# Design review: an antibody Fv against a putative gamma-glutamylcyclotransferase

The target is a putative gamma-glutamylcyclotransferase from Chloroflexota.

Target sequence: MFNILFTYGTLQYPDVQQAVFGRVTQMTPDILDGFIKEQIVLGDNSYPIIRQNPKTFVIGKRMQVTPEELVLIDRYETSAYRRIRVTLRSGLSAWVYCE

Starting Fv, numbered sequentially along each chain: VH: QVQLVQSGAEVKKPGSSVKVSCKASGGTFSSLVFSWVRQAPGQGLEWMGGIKASLGRANYAQKFQGRVTITADESTSTAYMELSSLRSEDTAVYYCARWDKGYRALDFWGQGTLVTVSS VL: DIQMTQSPSSLSASVGDRVTITCRASQSVMKFRNWYQQKPGKAPKLLIYAASSLQSGVPSRFSGSGSGTDFTLTISSLQPEDFATYYCQQGFIEPYTFGQGTKVEIK

Backbone model:
Amino acid sequence: MFNILFTYGTLQYPDVQQAVFGRVTQMTPDILDGFIKEQIVLGDNSYPIIRQNPKTFVIGKRMQVTPEELVLIDRYETSAYRRIRVTLRSGLSAWVYCE
Amino acid sequence: QVQLVQSGAEVKKPGSSVKVSCKASGGTFSSLVFSWVRQAPGQGLEWMGGIKASLGRANYAQKFQGRVTITADESTSTAYMELSSLRSEDTAVYYCARWDKGYRALDFWGQGTLVTVSS
Amino acid sequence: DIQMTQSPSSLSASVGDRVTITCRASQSVMKFRNWYQQKPGKAPKLLIYAASSLQSGVPSRFSGSGSGTDFTLTISSLQPEDFATYYCQQGFIEPYTFGQGTKVEIK
């Protein structure tokens, strides 16, 4: 059994995928409508977040992950994010991490 | 800058519980991510768990799952760590620290709270 | 959980010495390699984050290097205020585990 995860940040990178859940997976471009992507800058680093905003959208990629892989990804995304269910522009139901 | 001030030292009996507080000042409390780290006497540092204040969702290291509860109270700008079923090996200094999502590091630390568990 | 193995557990050195402390992670932690300094009776202090970035106020004699699995903290010329215990930590995946520490003592 597998889930669809929509990612707009570092999980798009193959080296991150390999380190987090032990494989590199095929990714497909997709869009999340009704959200806006913002960049949070702290010192020399930055990271993306998304928030609801009915007037815009977020460009990202979707991938297939197992429930076990989602547990590992949760540990990477940490308690700083929550995982919610969304419908992508493609019509697919997916998980996404947001604040 | 963020400052973290913890509650005072406690002496506890085995089997009881302790609740340590961590009051934050500076920054926006709802945006803070806290970690709790302990250090037994003469020993190293051990990450116990963390919480994002606005979400109220805590994650725990497996070793502490079931005995530790981490919470946050926005109205008092205070995070809490409660450890139950105390044993002598829980004698340690307990630190709260801010997790910086960008650096992925603990960049500001409370002064620590000594919890002594003696029979 | 990602195991962090730090060596040596202690070392003796003189002011002016080059000191190297090593840390091995049980899997790659990519760039999320942190170093902390702790003096007796005090909370740990962040020295290095993201592999090699110095926290504000940390002297340039401290440097981090290595890979996602084998990395080092180097103090190029040890100063009197550097006698402390040093911890590596991975910031990659919860739980954010620490090495067991390296105590740096005056020779």

Every structure and binding outcome here comes from computation, not from experiment.

## The heavy-chain loops and the light-chain contact patch

Step 1 makes heavy-chain L55I+R57G+D100E+Y103F in the starting design, the first incumbent. L55 rests on target Y81 and R82, and R57 hydrogen-bonds to the backbone of target T78 and Y81. D100 grazes target L42, while Y103 lies against target L42 and G43. The variant is predicted to perform far worse than the incumbent and is dropped. It has no reliable modeled placement on the target. Glycine cannot replace the arginine's side-chain hydrogen bonds, but any of the four changes could contribute.

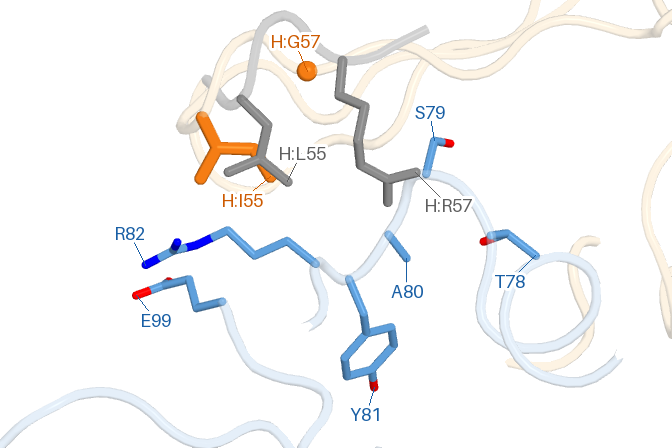
Heavy-chain L55I and R57G near target T78, Y81 and R82, with old side chains in gray, new ones in orange and target residues in blue. Throughout, dashed lines are the polar contacts of just the one model drawn; the text follows the consensus of the predictions, so the two can differ.

Step 2 combines heavy-chain L55N with light-chain M30I+F92Y+I93W. On the target, L55 touches Y81 and R82; M30 touches D15, V16 and A19; F92 touches A19, V20 and Y76; and I93 touches R75 and Y76. In the prediction, the set renders the binder far less sticky, so the incumbent stays. The bound arrangement is too uncertain to read. Enlarging two neighbors against the target's helices may crowd them, though this step isolates no cause.

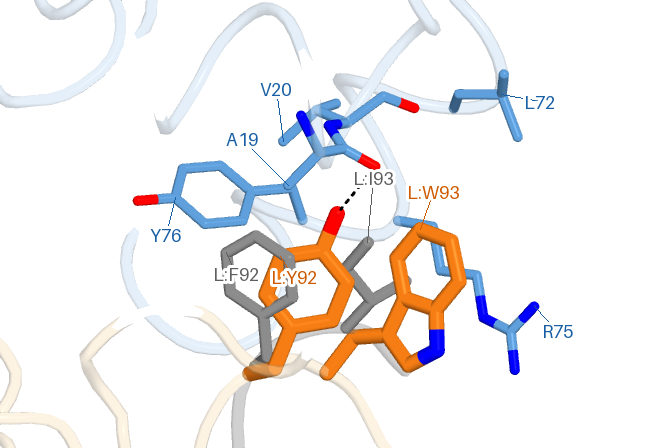
Light-chain F92Y and I93W near target A19, V20, L72, R75 and Y76.

Step 3 models light-chain Y49S, replacing a framework tyrosine that only brushes target D44 and N45. It appears to leave predicted binding about the same and is not kept. The serine makes no lasting contact, and light-chain E94 stops packing against target R75. The tyrosine ring probably contributes little at this edge.

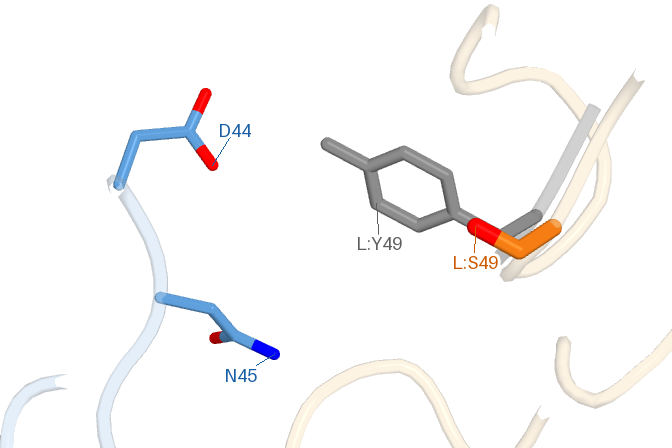
Light-chain Y49S near target D44 and N45.

Step 4 joins heavy-chain R57N to light-chain S28G+Y49V+F92Y. R57 bonds to the target backbone at T78 and Y81, and F92 covers target A19, V20 and Y76. S28 skims target A19, as Y49 does target D44 and N45. The computed result is a large setback, and the set is discarded. No dependable complex emerges to explain it, although it shares the loss of R57 with step 1 and F92Y with step 2.

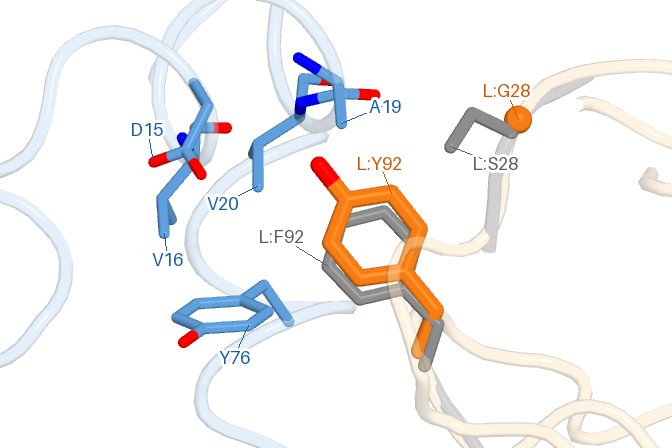
Light-chain F92Y and S28G, overlaid on the earlier design's pose, near target D15, V16, A19, V20 and Y76.

## Light-chain CDR3 and the target helices

Step 5 makes light-chain F92S alone, removing the ring that lies against target A19, V20 and Y76. The variant is predicted to perform far worse than the incumbent and is rejected. Its position on the target is unresolved. A small polar serine probably cannot cover this hydrophobic patch, which spans two helices.

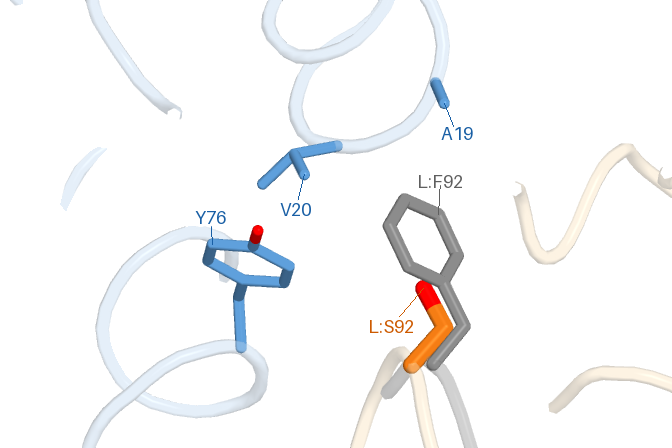
Light-chain F92S near target A19, V20 and Y76.

Step 6 makes light-chain Y96R, where the tyrosine has only glancing contact with target R75 and T78. The modeled binder is about as sticky as before, and the incumbent stays. The arginine packs against target T78 and hydrogen-bonds to it. However, light-chain Q27 loses its bond to the target A19 backbone, and light-chain E94 its packing against target R75, so gains and losses may cancel.

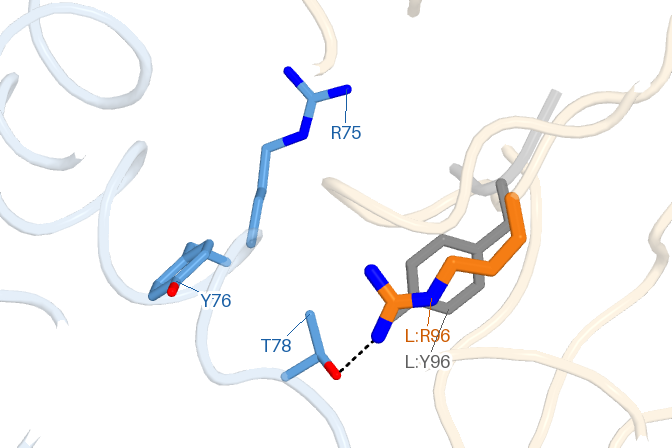
Light-chain Y96R near target R75, Y76 and T78.

Step 7 models light-chain I93M, where the isoleucine sits against target R75 and Y76. It appears to enhance predicted binding, and the variant becomes the incumbent. Methionine keeps both contacts and also reaches target L72. Elsewhere, heavy-chain Y103 gains a hydrogen bond to the target L42 backbone, while light-chain E94 loses its packing against target R75. A longer, flexible, unbranched side chain probably follows this helix face better.

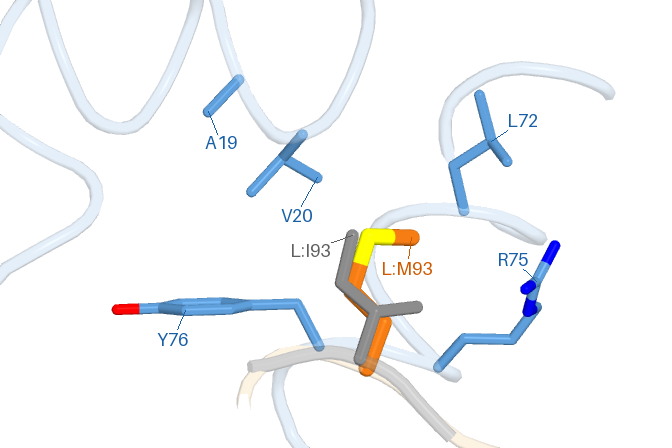
Light-chain I93M near target L72, R75 and Y76.

Step 8 makes light-chain F92L, again replacing the ring on target A19, V20 and Y76. The prediction amounts to a neutral change, which is not carried forward. Leucine holds target A19 and Y76 but misses V20, and light-chain Y96 stops packing against target T78. Set beside the serine result, this suggests that hydrophobic bulk matters more here than aromaticity.

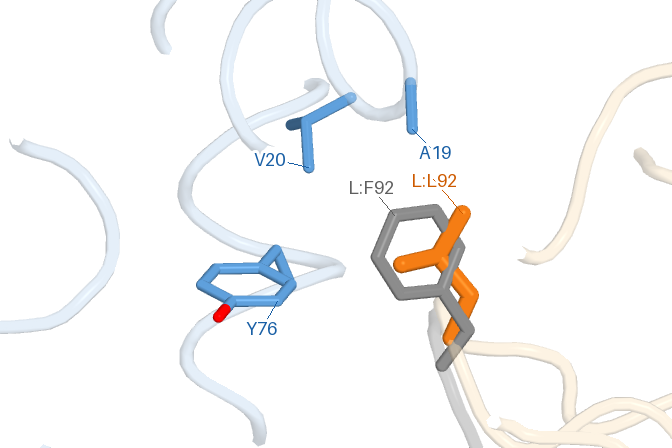
Light-chain F92L near target A19, V20 and Y76.

## Both chains along target R75 to R82

Step 9 makes heavy-chain L55Q+R57Y+K101M+R104F. L55 contacts target Y81 and R82, and R57 bonds to the target Y81 backbone. K101 lies along target Y47, A80 and Y81, while R104 packs against target Y76 and bonds to its backbone. The variant is predicted to perform far worse than the incumbent and is dropped.

Q55 now hydrogen-bonds to target R82 and Y57 packs against it, M101 keeps only target A80, and F104 shifts to target Y47. Heavy-chain V33 and Y103 also lose contacts. Giving up both arginines' bonds to the target backbone is a plausible cost, but the four changes cannot be separated.

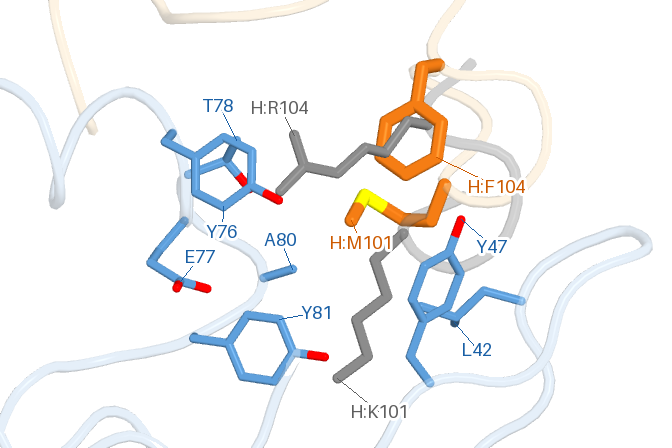
Heavy-chain K101M and R104F near target Y47, Y76, A80 and Y81.

Step 10 makes light-chain M93W, replacing the methionine on target L72, R75 and Y76. The binder is predicted to be less sticky, so methionine stays. Tryptophan reaches target V20 and keeps L72 and R75, but leaves Y76. The backbone-to-backbone bond between light-chain E94 and target R75 disappears, as do heavy-chain N59's packing against target S79 and heavy-chain Y103's bond to target L42. The rigid indole may be too bulky to let the loop seat properly.

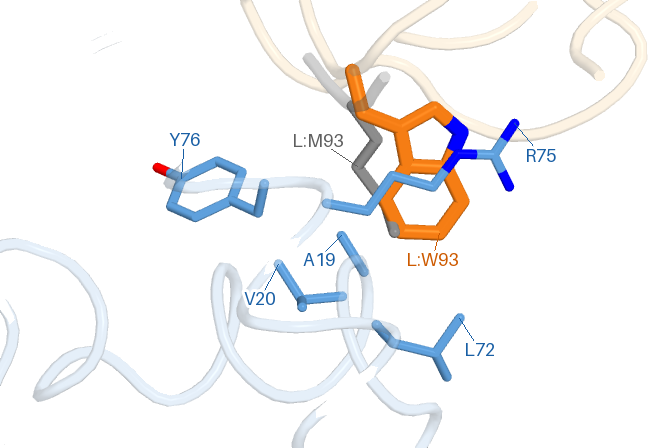
Light-chain M93W near target V20, L72, R75 and Y76.

Step 11 models light-chain P95R, at a proline that scarcely reaches target R75. Predicted binding appears essentially unaffected, and the change is not kept. The arginine puts a positive charge beside target R75. Heavy-chain K52 gains a bond to the target A80 backbone and light-chain E94 regains packing against target R75, while heavy-chain N59, Y103 and R104 lose contacts. This rearrangement may offset the repulsion.

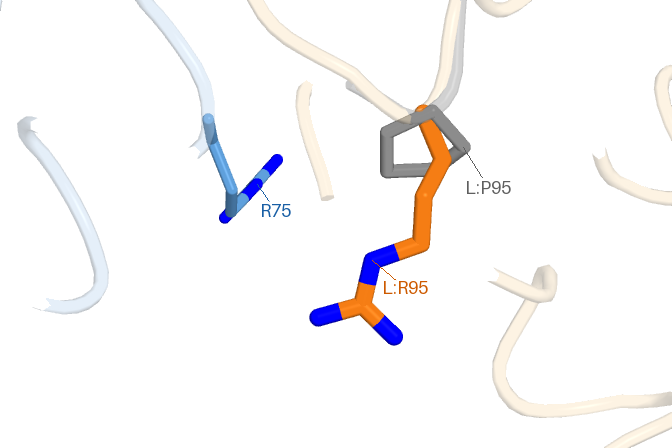
Light-chain P95R near target R75.

## Heavy-chain CDR2 and the light-chain rim

Step 12 combines heavy-chain L55I+G102Q with light-chain M30F+F92Y. L55 meets target Y81 and R82, and the G102 backbone bonds to target N45. M30 lies on target D15, V16 and A19, and F92 on target A19, V20 and Y76. The prediction is a large setback, and the incumbent stands. There is no trustworthy pose from which to read contacts. L55I and F92Y both recur from earlier poorly performing sets, but neither is tested alone.

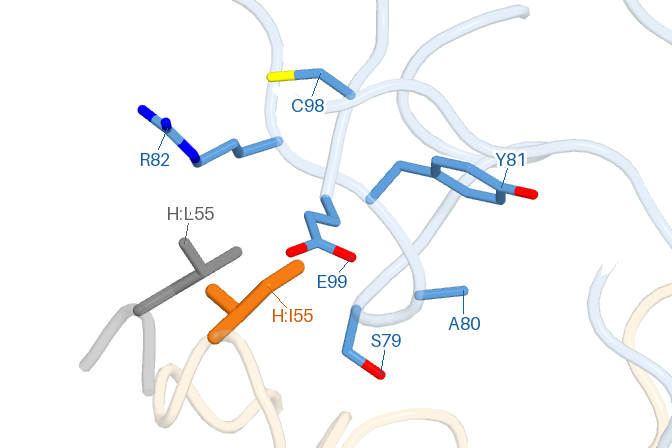
Heavy-chain L55I near target A80, Y81, R82 and E99.

Step 13 makes heavy-chain L55F alone, at the leucine on target Y81 and R82. The variant is predicted to perform better than the incumbent and replaces it. Phenylalanine keeps those contacts and extends to target A80 and E99. Light-chain E94 gains packing against target S79, while heavy-chain Y103 loses its bond to the target L42 backbone. The broad, flat ring probably covers more of the surface where the target's loop runs into a strand.

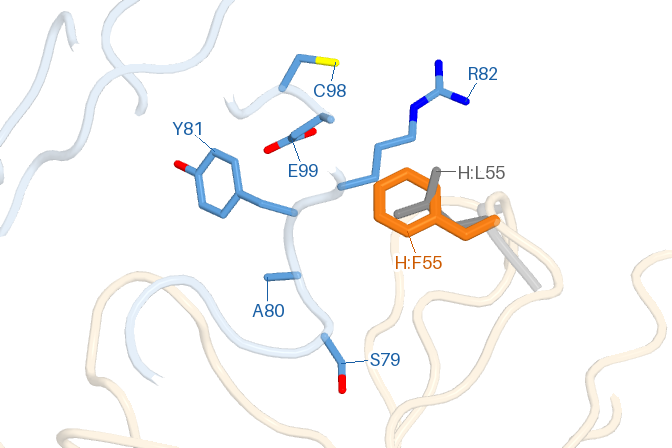
Heavy-chain L55F near target A80, Y81, R82 and E99.

Step 14 joins heavy-chain S31D+G56D+D100N to light-chain M30V. S31 and G56 have no persistent target contact, D100 grazes target L42, and M30 rests on target D15, V16 and A19. The set renders the modeled binder stickier, and all four changes enter the incumbent.

D31 and D56 still make no steady contact, N100 still grazes target L42, and V30 touches only target V16. Light-chain M93 adds target V20, while heavy-chain G102 loses its bond to target N45. These contacts do not clearly explain the gain, and no single change can take the credit.

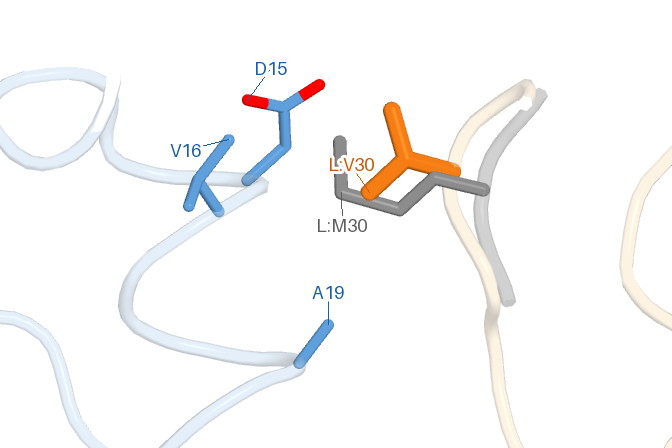
Light-chain M30V near target D15, V16 and A19.

Step 15 models light-chain P95R on this newer incumbent, where the proline still only skims target R75. It appears to impair predicted binding severely and is rejected. The arginine again sits close to target R75, and heavy-chain D31 now approaches the similarly negative target E99. Heavy-chain K52 gains packing against target A80, but heavy-chain V33 and G50 lose contacts with target S79, and heavy-chain K101 loses its bond to target Y81. Since the same change is neutral in step 11, its cost probably depends on the surrounding design, perhaps through the second like-charge pair.

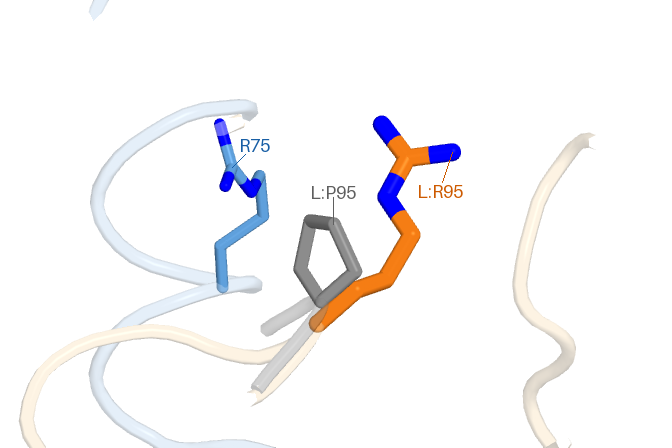
Light-chain P95R beside target R75.

## The whole interface

The best design is the incumbent from step 14, carrying heavy-chain S31D+L55F+G56D+D100N and light-chain M30V+I93M. Its interface is modeled with confidence, and it is predicted to bind far better than the starting Fv.

Final Fv: VH: QVQLVQSGAEVKKPGSSVKVSCKASGGTFSDLVFSWVRQAPGQGLEWMGGIKASFDRANYAQKFQGRVTITADESTSTAYMELSSLRSEDTAVYYCARWNKGYRALDFWGQGTLVTVSS VL: DIQMTQSPSSLSASVGDRVTITCRASQSVVKFRNWYQQKPGKAPKLLIYAASSLQSGVPSRFSGSGSGTDFTLTISSLQPEDFATYYCQQGFMEPYTFGQGTKVEIK

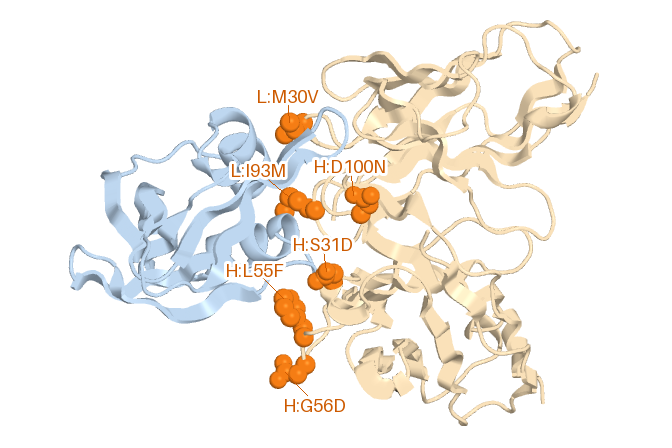
The final complex, with the target in pale blue, the binder in pale orange and side chains that differ from the start as orange spheres.

The predictions favor well-fitted hydrophobic side chains at three positions. Light-chain 92 suits phenylalanine, or about equally leucine, over target A19 and Y76. Light-chain 93 prefers flexible methionine to isoleucine or tryptophan along target L72, R75 and Y76. Heavy-chain 55 does best with phenylalanine across target A80, Y81, R82 and E99. Heavy-chain S31D+G56D+D100N with light-chain M30V is supported only as a group.

Polar contacts surround this packing in the model. Heavy-chain K52 and K101 form salt bridges with target E99, as light-chain D1 does with target R75. Heavy-chain R104 bonds to the target Y76 backbone, and light-chain E94 to target R75 and S79. These look worth preserving, although none is tested individually.

The predictions disfavor serine at light-chain 92 and tryptophan at light-chain 93, and arginine at light-chain 95, beside target R75, is neutral at best. Light-chain F92Y, heavy-chain L55I and replacements of heavy-chain R57 occur only in sets predicted to bind far worse, so they warrant caution until modeled one at a time.